Student: The target is a helix-turn-helix transcriptional regulator from Providencia, possibly just one domain of it: MHIAKKKNIYALLGNHLRKARVSKGLSGNELGSIIHLSQQQVSRYELGINKLSLDKLIEIVIFLDIDINEITKIIAKQVEYEKMS
The binder is an antibody Fv, a heavy chain (HC) paired with a light chain (LC), and it starts as: VH: EVQLVESGAEVKKPGASVKVSCKASGYTSTLDDMHWVRQAPGQRLEWMGWIALLFNFIKYSQKFQDRVTITRDTSASTAYMELSSLRSEDTAIYYCARERITFDGGTLRQERRGIPYWGQGTLVTVSS VL: QSALTQPASVSGSPGQSITISCTGTSSDIEKSNSVSWFQQHPGKAPKLMLYDVSKRPSGVSSRFSGSKSGNTASLTISGLQAEDEADYYCSSVPANYRAVFGGGTKLTVL

Predicted starting complex, target first:
Amino acid sequence: MHIAKKKNIYALLGNHLRKARVSKGLSGNELGSIIHLSQQQVSRYELGINKLSLDKLIEIVIFLDIDINEITKIIAKQVEYEKMS
Amino acid sequence: EVQLVESGAEVKKPGASVKVSCKASGYTSTLDDMHWVRQAPGQRLEWMGWIALLFNFIKYSQKFQDRVTITRDTSASTAYMELSSLRSEDTAIYYCARERITFDGGTLRQERRGIPYWGQGTLVTVSS
Amino acid sequence: QSALTQPASVSGSPGQSITISCTGTSSDIEKSNSVSWFQQHPGKAPKLMLYDVSKRPSGVSSRFSGSKSGNTASLTISGLQAEDEADYYCSSVPANYRAVFGGGTKLTVL
Repeated sequence: MHIAKKKNIYALLGNHLRKARVSKGLSGNELGSIIHLSQQQVSRYELGINKLSLDKLIEIVIFLDIDINEITKIIAKQVEYEKMS
Repeated sequence: EVQLVESGAEVKKPGASVKVSCKASGYTSTLDDMHWVRQAPGQRLEWMGWIALLFNFIKYSQKFQDRVTITRDTSASTAYMELSSLRSEDTAIYYCARERITFDGGTLRQERRGIPYWGQGTLVTVSS
Repeated sequence: QSALTQPASVSGSPGQSITISCTGTSSDIEKSNSVSWFQQHPGKAPKLMLYDVSKRPSGVSSRFSGSKSGNTASLTISGLQAEDEADYYCSSVPANYRAVFGGGTKLTVL
């Protein structure tokens, strides 16, 4: 990274969710079937192209056994970034 | 406490199907997952499949995936396992078993607490 | 597809300690926190003795303890009693939401 830019919180979140999905041995299609999204929609959320709703985040957190503290860390880093103007 | 009560013993002929029910009573949680496990006489426990009850998401053992169907009826607090094309080697006790999953507010994590709840077992005998 | 490997049998005298091993792949044991141990008396459903390698559910005696090193999990029963005579199974639920079981170990109390 060259110059510090405002990070896309949805891209950071999406990457964490993707890593969790892959660590559980699930395909994007399998996760999509669980939360009623297409494989393409899952990919878009994992890349941060689409903004993940809180309801969908909660479903994914529950199903993948995601550590909420890691989500909190992502949010906290974004708060610090925003304060740096 | 959760209790799991399975349907009664069955005698089947080769080629038939059997459907075993597993009704949960007591405190139950949609976070809990359900397993189906069988044990042929004198043999080890053999995992058949699993359902995430909250999501109705099912994984089958590769050995059984072509013959087993797991379903649920949340309104009746009941899970089902159906095994088709029965053979004599399918003679076994079939158990439902419930994985305990809780949310720990201190760690902010889901806690998997093993598989503490087992049905009494359903004997299925396949004979000609 | 893989099964966990356990000794076929172990034996001990009342008051002694015994250890039952459970060996698997890296993904099933070393990298898995979901190792459990079950006790099964004849004609009965399995009873959970340990989960998450070493955690005891409520009502299970502190004589039962568990550990893991590399690809091997261990169940240790101290102060062996006659009622501990049973079959013992290890299991793992790896990250891919499948369960694998060991072949079982028959514990004889002499």
How are residues numbered, and where on the target are we looking?

Tutor: Count sequentially along each chain as shown, not by an antibody numbering scheme. On the target, the site combines helix residues S23, K24, E30, I34, E59, I62, F63, I68 and N69 with loop residues L26, D65, I66 and D67. It is a greasy surface with acidic groups around it and a lysine, K24, at one side. Everything said here about structure and binding comes from computation; nothing has been measured. The starting antibody has no reliable predicted placement on the target, so its own contacts can't be described.

Student: Take the first variant: HC F57->Y in CDR-H2 with LC Y97->F in CDR-L3. What happens?

Tutor: The pair is predicted to strengthen binding, so both changes enter the baseline. A placement now emerges. HC Y57 sits against the target's I34 and F63, while LC F97 covers K24, L26 and F63. Aromatic rings plausibly suit this greasy surface, but both positions were aromatic already, and the two changes can't be credited separately.

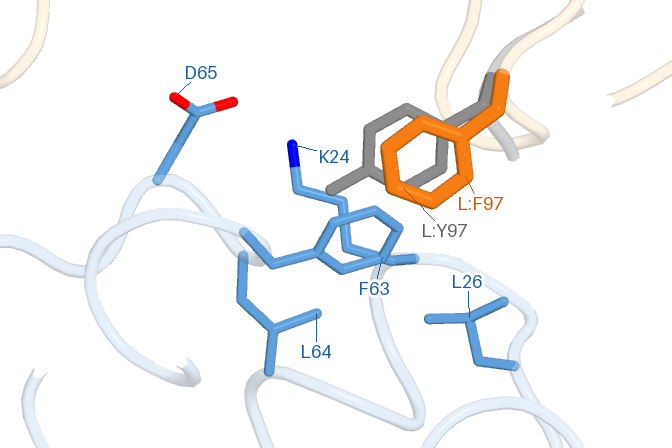
LC Y97->F near the target's K24, L26 and F63, with the old side chain in gray, the new one in orange and the target's residues in blue. Each close-up shows one of several predicted models, with close polar atoms joined by dashes; some don't hold up in repeat predictions, and the text doesn't count them.

Student: Next, two CDR-H2 changes together: HC F55->Y and HC Y57->V. Better or worse?

Tutor: This variant is predicted to bind much more weakly, and the baseline stands. In the baseline, F55 nestles among the target's I34, E59, I62 and F63, and Y57 covers I34 and F63. With both replaced, the model no longer settles on a placement. Valine has no aromatic ring to lay on that surface, which may be part of the cost; the share due to F55->Y stays unknown.

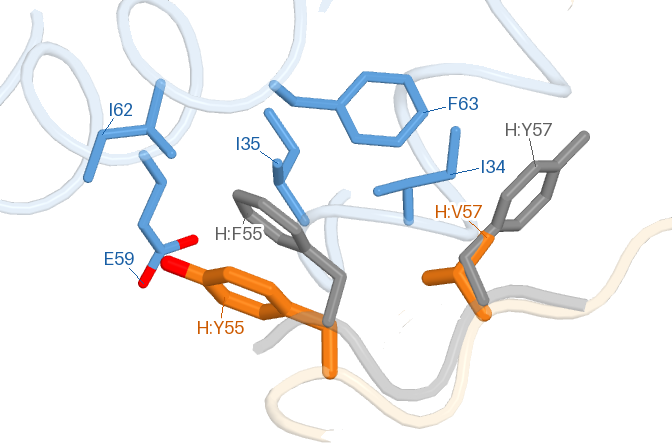
HC F55->Y and Y57->V near the target's I34, E59, I62 and F63, with the variant laid onto the earlier design's pose.

Student: What about HC L54->I in CDR-H2 combined with HC L108->Y in CDR-H3?

Tutor: Binding is predicted to weaken greatly, so neither change is kept. L54 rests on the target's I62, and L108 makes only light contact with D67, I68 and N69. No trustworthy placement remains for the variant. Isoleucine is as greasy as leucine, so lost greasiness at 54 is an unlikely cause; tyrosine's extra bulk at 108 may matter more, though the pair doesn't prove it.

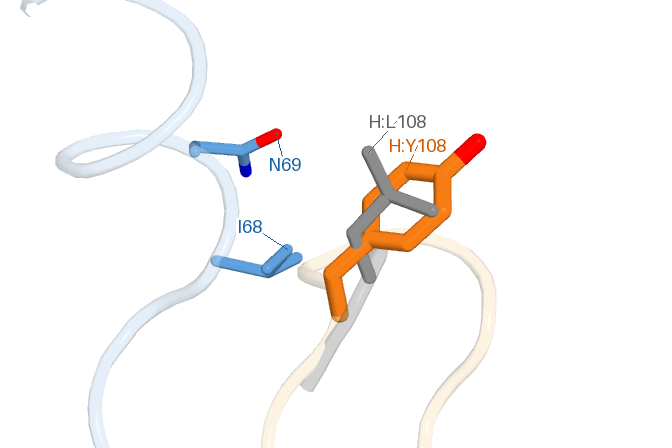
HC L108->Y near the target's I68 and N69.

Student: Suppose L108->Y comes instead with HC Q110->Y, also in CDR-H3.

Tutor: That variant, too, is predicted to impair binding severely, and the baseline is unchanged. Q110 uses its side chain to hydrogen-bond to the backbone of the target's I62 and to D65, and it also lies against I62. Those contacts can't be traced once the placement becomes unreliable. Two larger side chains may crowd this stretch, but that is only an inference.

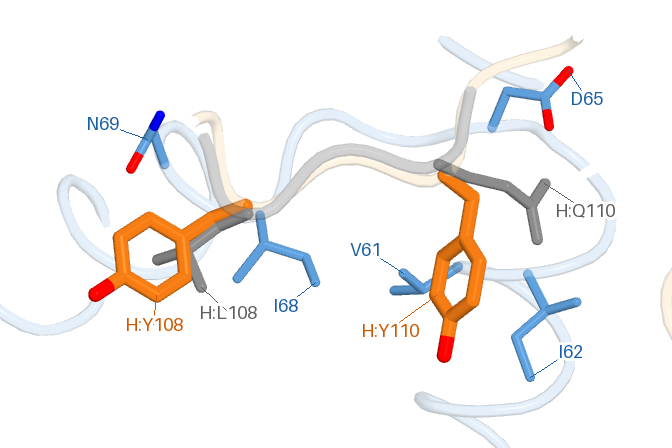
HC L108->Y and Q110->Y near the target's I62, D65, I68 and N69.

Student: And HC F55->V together with HC Q110->K?

Tutor: It is predicted to bind far more weakly; F55 and Q110 both stay. F55 has its broad contact with I34, E59, I62 and F63 of the target, and Q110 has its hydrogen bonds to I62 and D65. The variant has no dependable placement. Valine is smaller and lacks the ring, a likely loss in a greasy spot. Lysine's positive charge ought to tolerate D65, so charge alone doesn't explain the result.

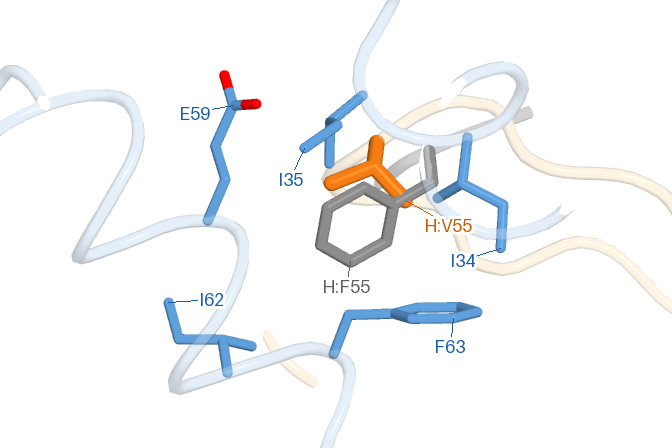
HC F55->V near the target's I34, E59, I62 and F63.

Student: Now a subtle one: HC Y57->F, which removes a single hydroxyl, with HC Q110->L.

Tutor: Subtle or not, the variant is predicted to weaken binding by a large margin, and the baseline holds. Y57 contacts the target's I34 and F63, and Q110 bonds to I62 and D65. Neither set of contacts can be followed into the variant, which lacks a clear placement. Leucine's side chain can't form the hydrogen bonds that glutamine makes, a plausible cost, but the part played by Y57->F is not isolated.

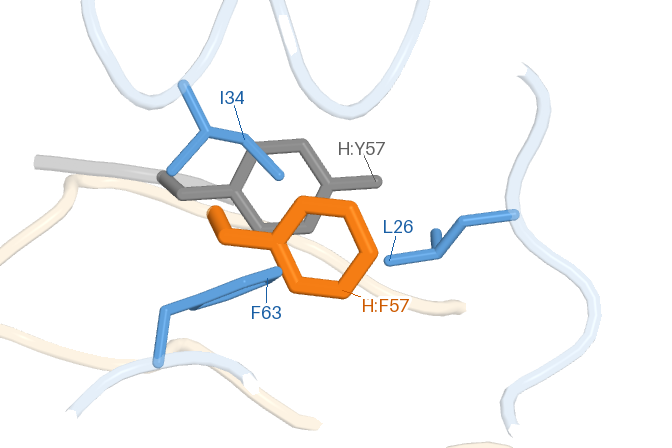
HC Y57->F near the target's L26, I34 and F63.

Student: How does HC L108->N fare alongside LC A95->I in CDR-L3?

Tutor: The prediction is weaker binding, a plain loss rather than a drastic one, so the baseline remains. Both original residues touch the target only lightly: HC L108 at D67, I68 and N69, and LC A95 at S23 and K24. The variant's placement is uncertain. Asparagine gives up leucine's greasy character, which may suit I68 less well, but the larger LC side chain could equally be to blame.

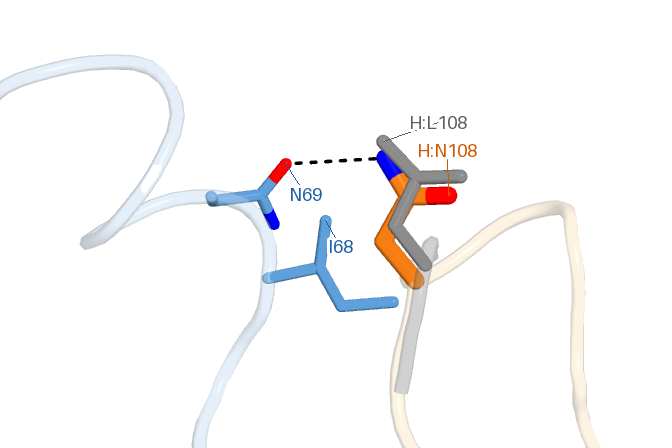
HC L108->N near the target's I68 and N69.

Student: Try HC F55->I with HC L108->H.

Tutor: Another large predicted drop in binding, and nothing is carried forward. F55 again gives up its place among the target's I34, E59, I62 and F63, while L108 gives up its light touch on D67, I68 and N69. No firm placement replaces them. Isoleucine is greasy but not aromatic, so the flat ring of phenylalanine may be what matters at 55. Histidine at 108 confounds that reading.

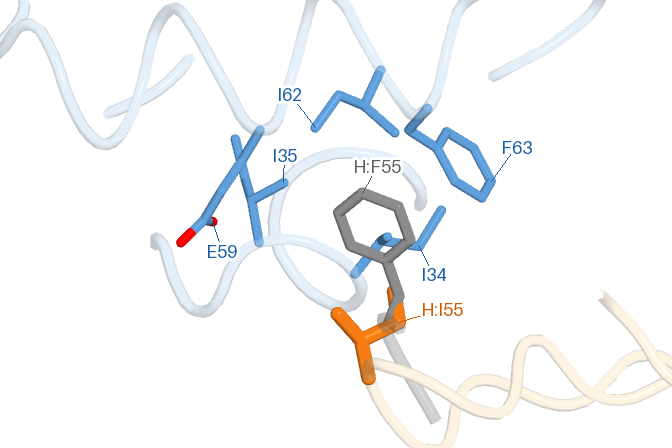
HC F55->I near the target's I34, E59, I62 and F63, with the variant laid onto the earlier design's pose.

Student: What if HC D33->G in CDR-H1 is paired with HC L54->R in CDR-H2?

Tutor: This pair is predicted to improve binding, and both changes join the baseline. Position 33 has no steady contact with the target before or after. R54 still lies on I62, as L54 did. Elsewhere, Q110 now also packs on D65 but no longer on I62, and F55 loses its contact with E59. The contacts alone don't account for the gain. One inference is charge: the pair removes a negative group and adds a positive one, facing a target site rich in acids.

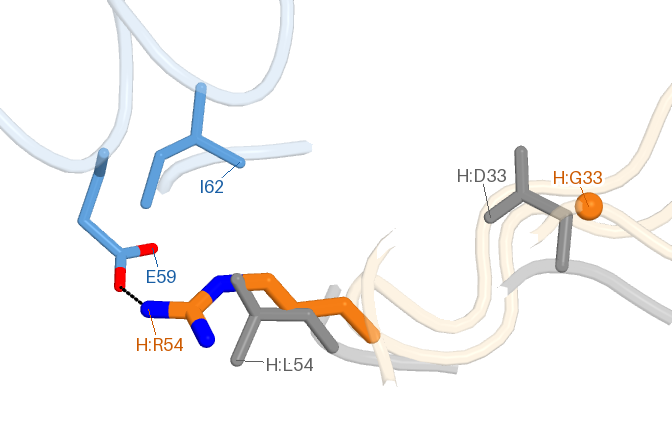
HC D33->G and L54->R near the target's E59 and I62.

Student: With that new baseline, does HC F55->V do any better, this time with HC L108->F?

Tutor: No, it is predicted to bind much more weakly, and the baseline keeps F55 and L108. F55 covers the target's I34, I62 and F63 here, and L108 lightly touches D67, I68 and N69. The variant has no reliable placement. Valine's missing ring is again a reasonable suspect, but phenylalanine at 108 came along with it.

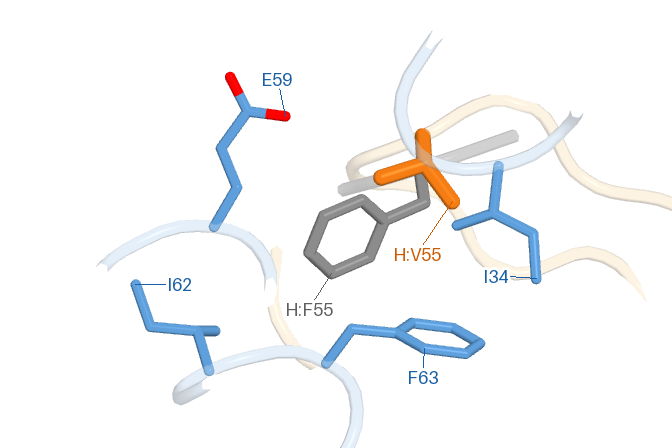
HC F55->V near the target's I34, I62 and F63.

Student: Consider HC A52->Y in CDR-H2 with HC Q110->L, a change we have met before in other company.

Tutor: Here the pair is predicted to bind more tightly, and both changes are adopted. A52 had no steady contact; Y52's side chain hydrogen-bonds to the backbone of the target's I62 and packs on F63. Q110 had made a bond to that same backbone, whereas L110 only lightly touches I62 and D65. F55 regains E59, and R54 leaves I62. Perhaps Y52 makes up for the polar contact lost at 110. So Q110->L is tolerable in this setting, though not shown to help by itself.

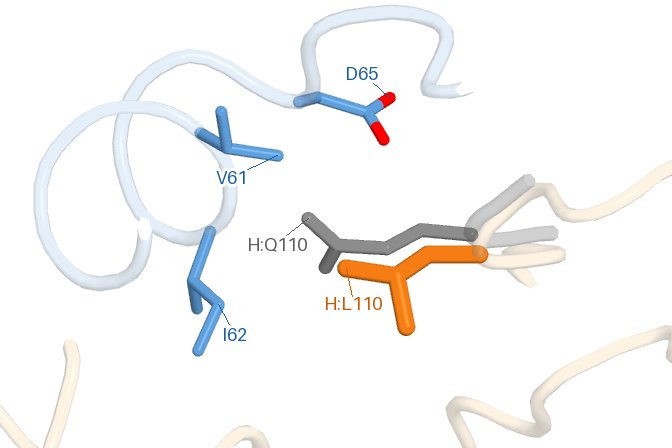
HC Q110->L near the target's I62 and D65.

Student: Next come HC Y57->W and, in CDR-H3, HC R109->K.

Tutor: Together they are predicted to impair binding badly, so the baseline is retained. Y57 packs on the target's I34 and F63, and R109 forms a salt bridge with D67. The variant's placement can't be trusted. Lysine keeps the positive charge, so loss of charge isn't the answer. At 57, valine, phenylalanine and tryptophan all lack tyrosine's hydroxyl, which may matter, although no hydrogen bond from it is predicted.

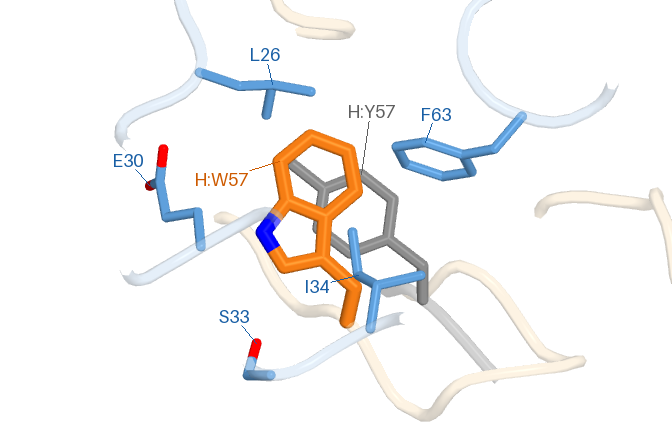
HC Y57->W near the target's E30, I34 and F63.

Student: Now two CDR-H3 changes, HC I101->V and HC D104->S. Do they matter?

Tutor: They are predicted to strengthen binding, and the baseline takes on both. Neither position steadily contacts the target, before or after. The differences appear elsewhere: L108 gains a backbone-to-backbone hydrogen bond with I68, R109 trades its salt bridge with D67 for a hydrogen bond to the backbone of D65, and LC A95 packs on K24. Removing D104's negative charge may ease the approach to an acidic site, but the contacts don't settle it.

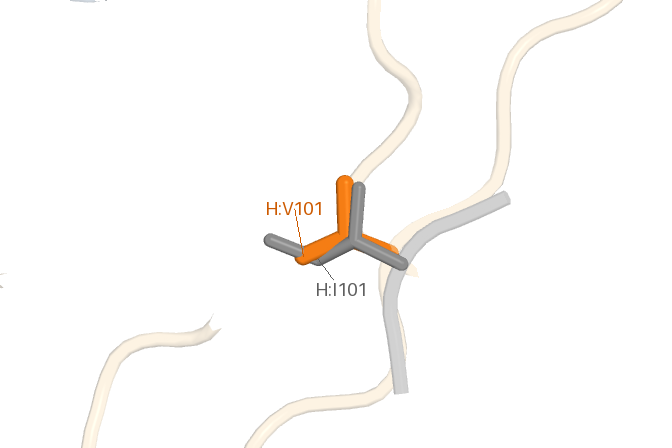
HC I101->V, with no target residue close enough to be drawn.

Student: And HC F103->I with HC L108->R, both in CDR-H3?

Tutor: Much weaker binding is predicted, and both original residues stay. F103 packs on the target's I68; L108 packs on N69 and shares the backbone bond with I68. Neither replacement keeps a steady contact. R109 gains a salt bridge with D65, but Y52's bond to I62, R54's salt bridge with E59 and T107's backbone bond to N69 all vanish. Trading greasy leucine for charged arginine beside I68 is a plausible cause, not a separated one.

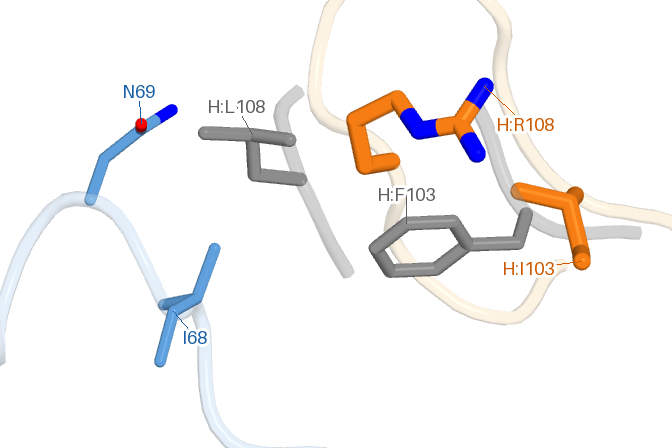
HC F103->I and L108->R near the target's I68 and N69.

Student: What do two positive residues do: HC Y52->K in CDR-H2 and HC T107->R in CDR-H3?

Tutor: They are predicted to weaken binding greatly, so the baseline doesn't move. K52 still packs on the target's F63 and bonds to its backbone instead of I62's. R107 keeps the backbone hydrogen bond to N69 that T107 makes. What disappears is the salt bridge between R54 and E59. Extra positive charge may disturb R54, yet so many contacts survive that the size of the drop isn't fully explained.

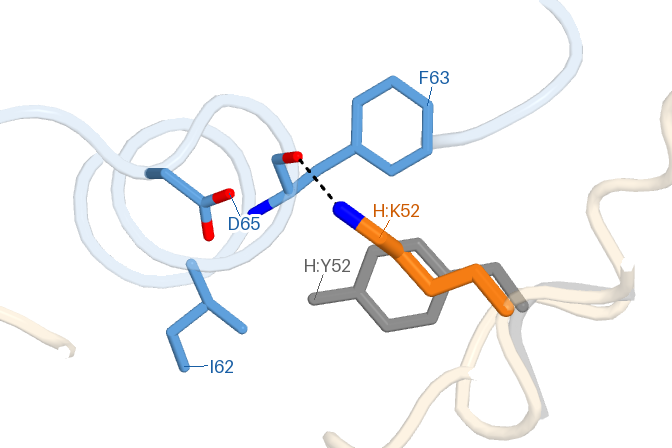
HC Y52->K near the target's I62, F63 and D65.

Student: Does arginine work at that position, as HC Y52->R with HC F103->V?

Tutor: It is predicted to bind far more weakly, and the baseline again stays put. R52 looks busy: its side chain bonds to the backbones of the target's I62 and F63 and forms a salt bridge with D65. But V103 loses I68, L31 loses I62, F55 loses E59, and R54 swaps its salt bridge with E59 for packing on I62. New polar contacts evidently don't offset the rest in the prediction, perhaps because arginine lacks tyrosine's aromatic ring.

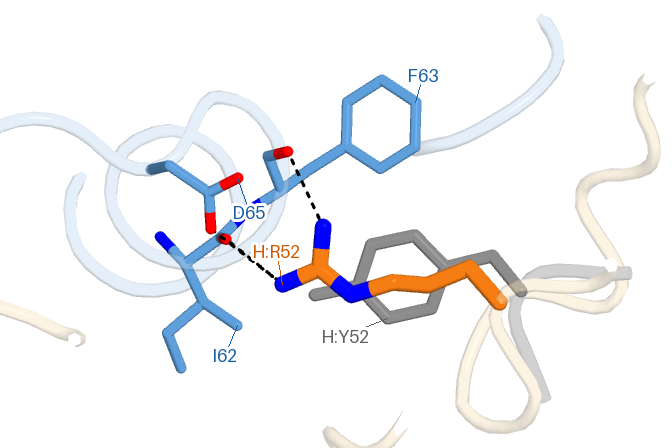
HC Y52->R near the target's I62, F63 and D65.

Student: So which design stands as the best overall?

Tutor: The baseline that came out of I101->V and D104->S. Relative to the start it carries HC D33->G, A52->Y, L54->R, F57->Y, I101->V, D104->S and Q110->L, plus LC Y97->F. It is predicted to bind much more tightly than the starting antibody, with moderate confidence in its interface. Its sequences are: VH: EVQLVESGAEVKKPGASVKVSCKASGYTSTLDGMHWVRQAPGQRLEWMGWIYLRFNYIKYSQKFQDRVTITRDTSASTAYMELSSLRSEDTAIYYCARERVTFSGGTLRLERRGIPYWGQGTLVTVSS VL: QSALTQPASVSGSPGQSITISCTGTSSDIEKSNSVSWFQQHPGKAPKLMLYDVSKRPSGVSSRFSGSKSGNTASLTISGLQAEDEADYYCSSVPANFRAVFGGGTKLTVL

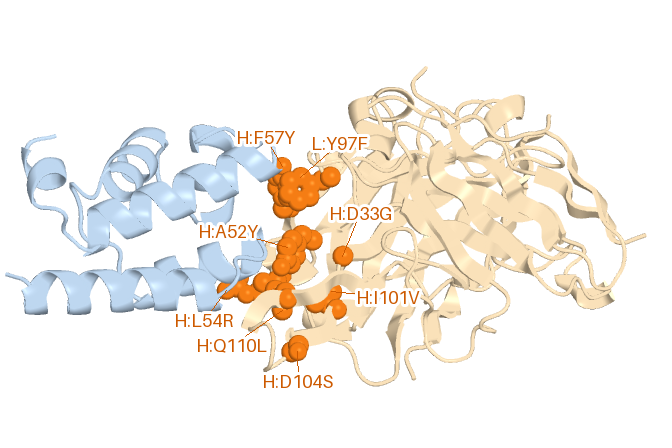
The whole final complex, with the target in pale blue, the binder in pale orange and the side chains that differ from the start as orange spheres.

Student: What, then, does this target want from a binder?

Tutor: The predictions favor an aromatic, greasy core from CDR-H2. Keep phenylalanine at HC 55, against the target's I34, E59, I62 and F63: tyrosine, valine and isoleucine all appear in losing variants. Keep tyrosine at 57, over I34 and F63, and tyrosine at 52, which also reaches the I62 backbone; lysine and arginine at 52 fare badly even while making contacts. LC F97 extends the greasy cover over K24, L26 and F63.

Around that core, they favor positive charge where the target is acidic: R54 facing E59, R109 near D65 and D67, and R112 paired with D65. Two of the improving pairs also remove a binder aspartate, at 33 or 104, which hints that negative charge is unwelcome. But more positive charge isn't automatically better, as the variants at 52 suggest.

In CDR-H3, leave leucine at 108 and phenylalanine at 103, beside I68 and N69; every replacement tried there sits in a losing variant. At 110, leucine is acceptable once Y52 is present, while tyrosine and lysine appear only in losses. Nearly all these lessons come from paired changes, so treat each as a lead to test singly, not as a rule.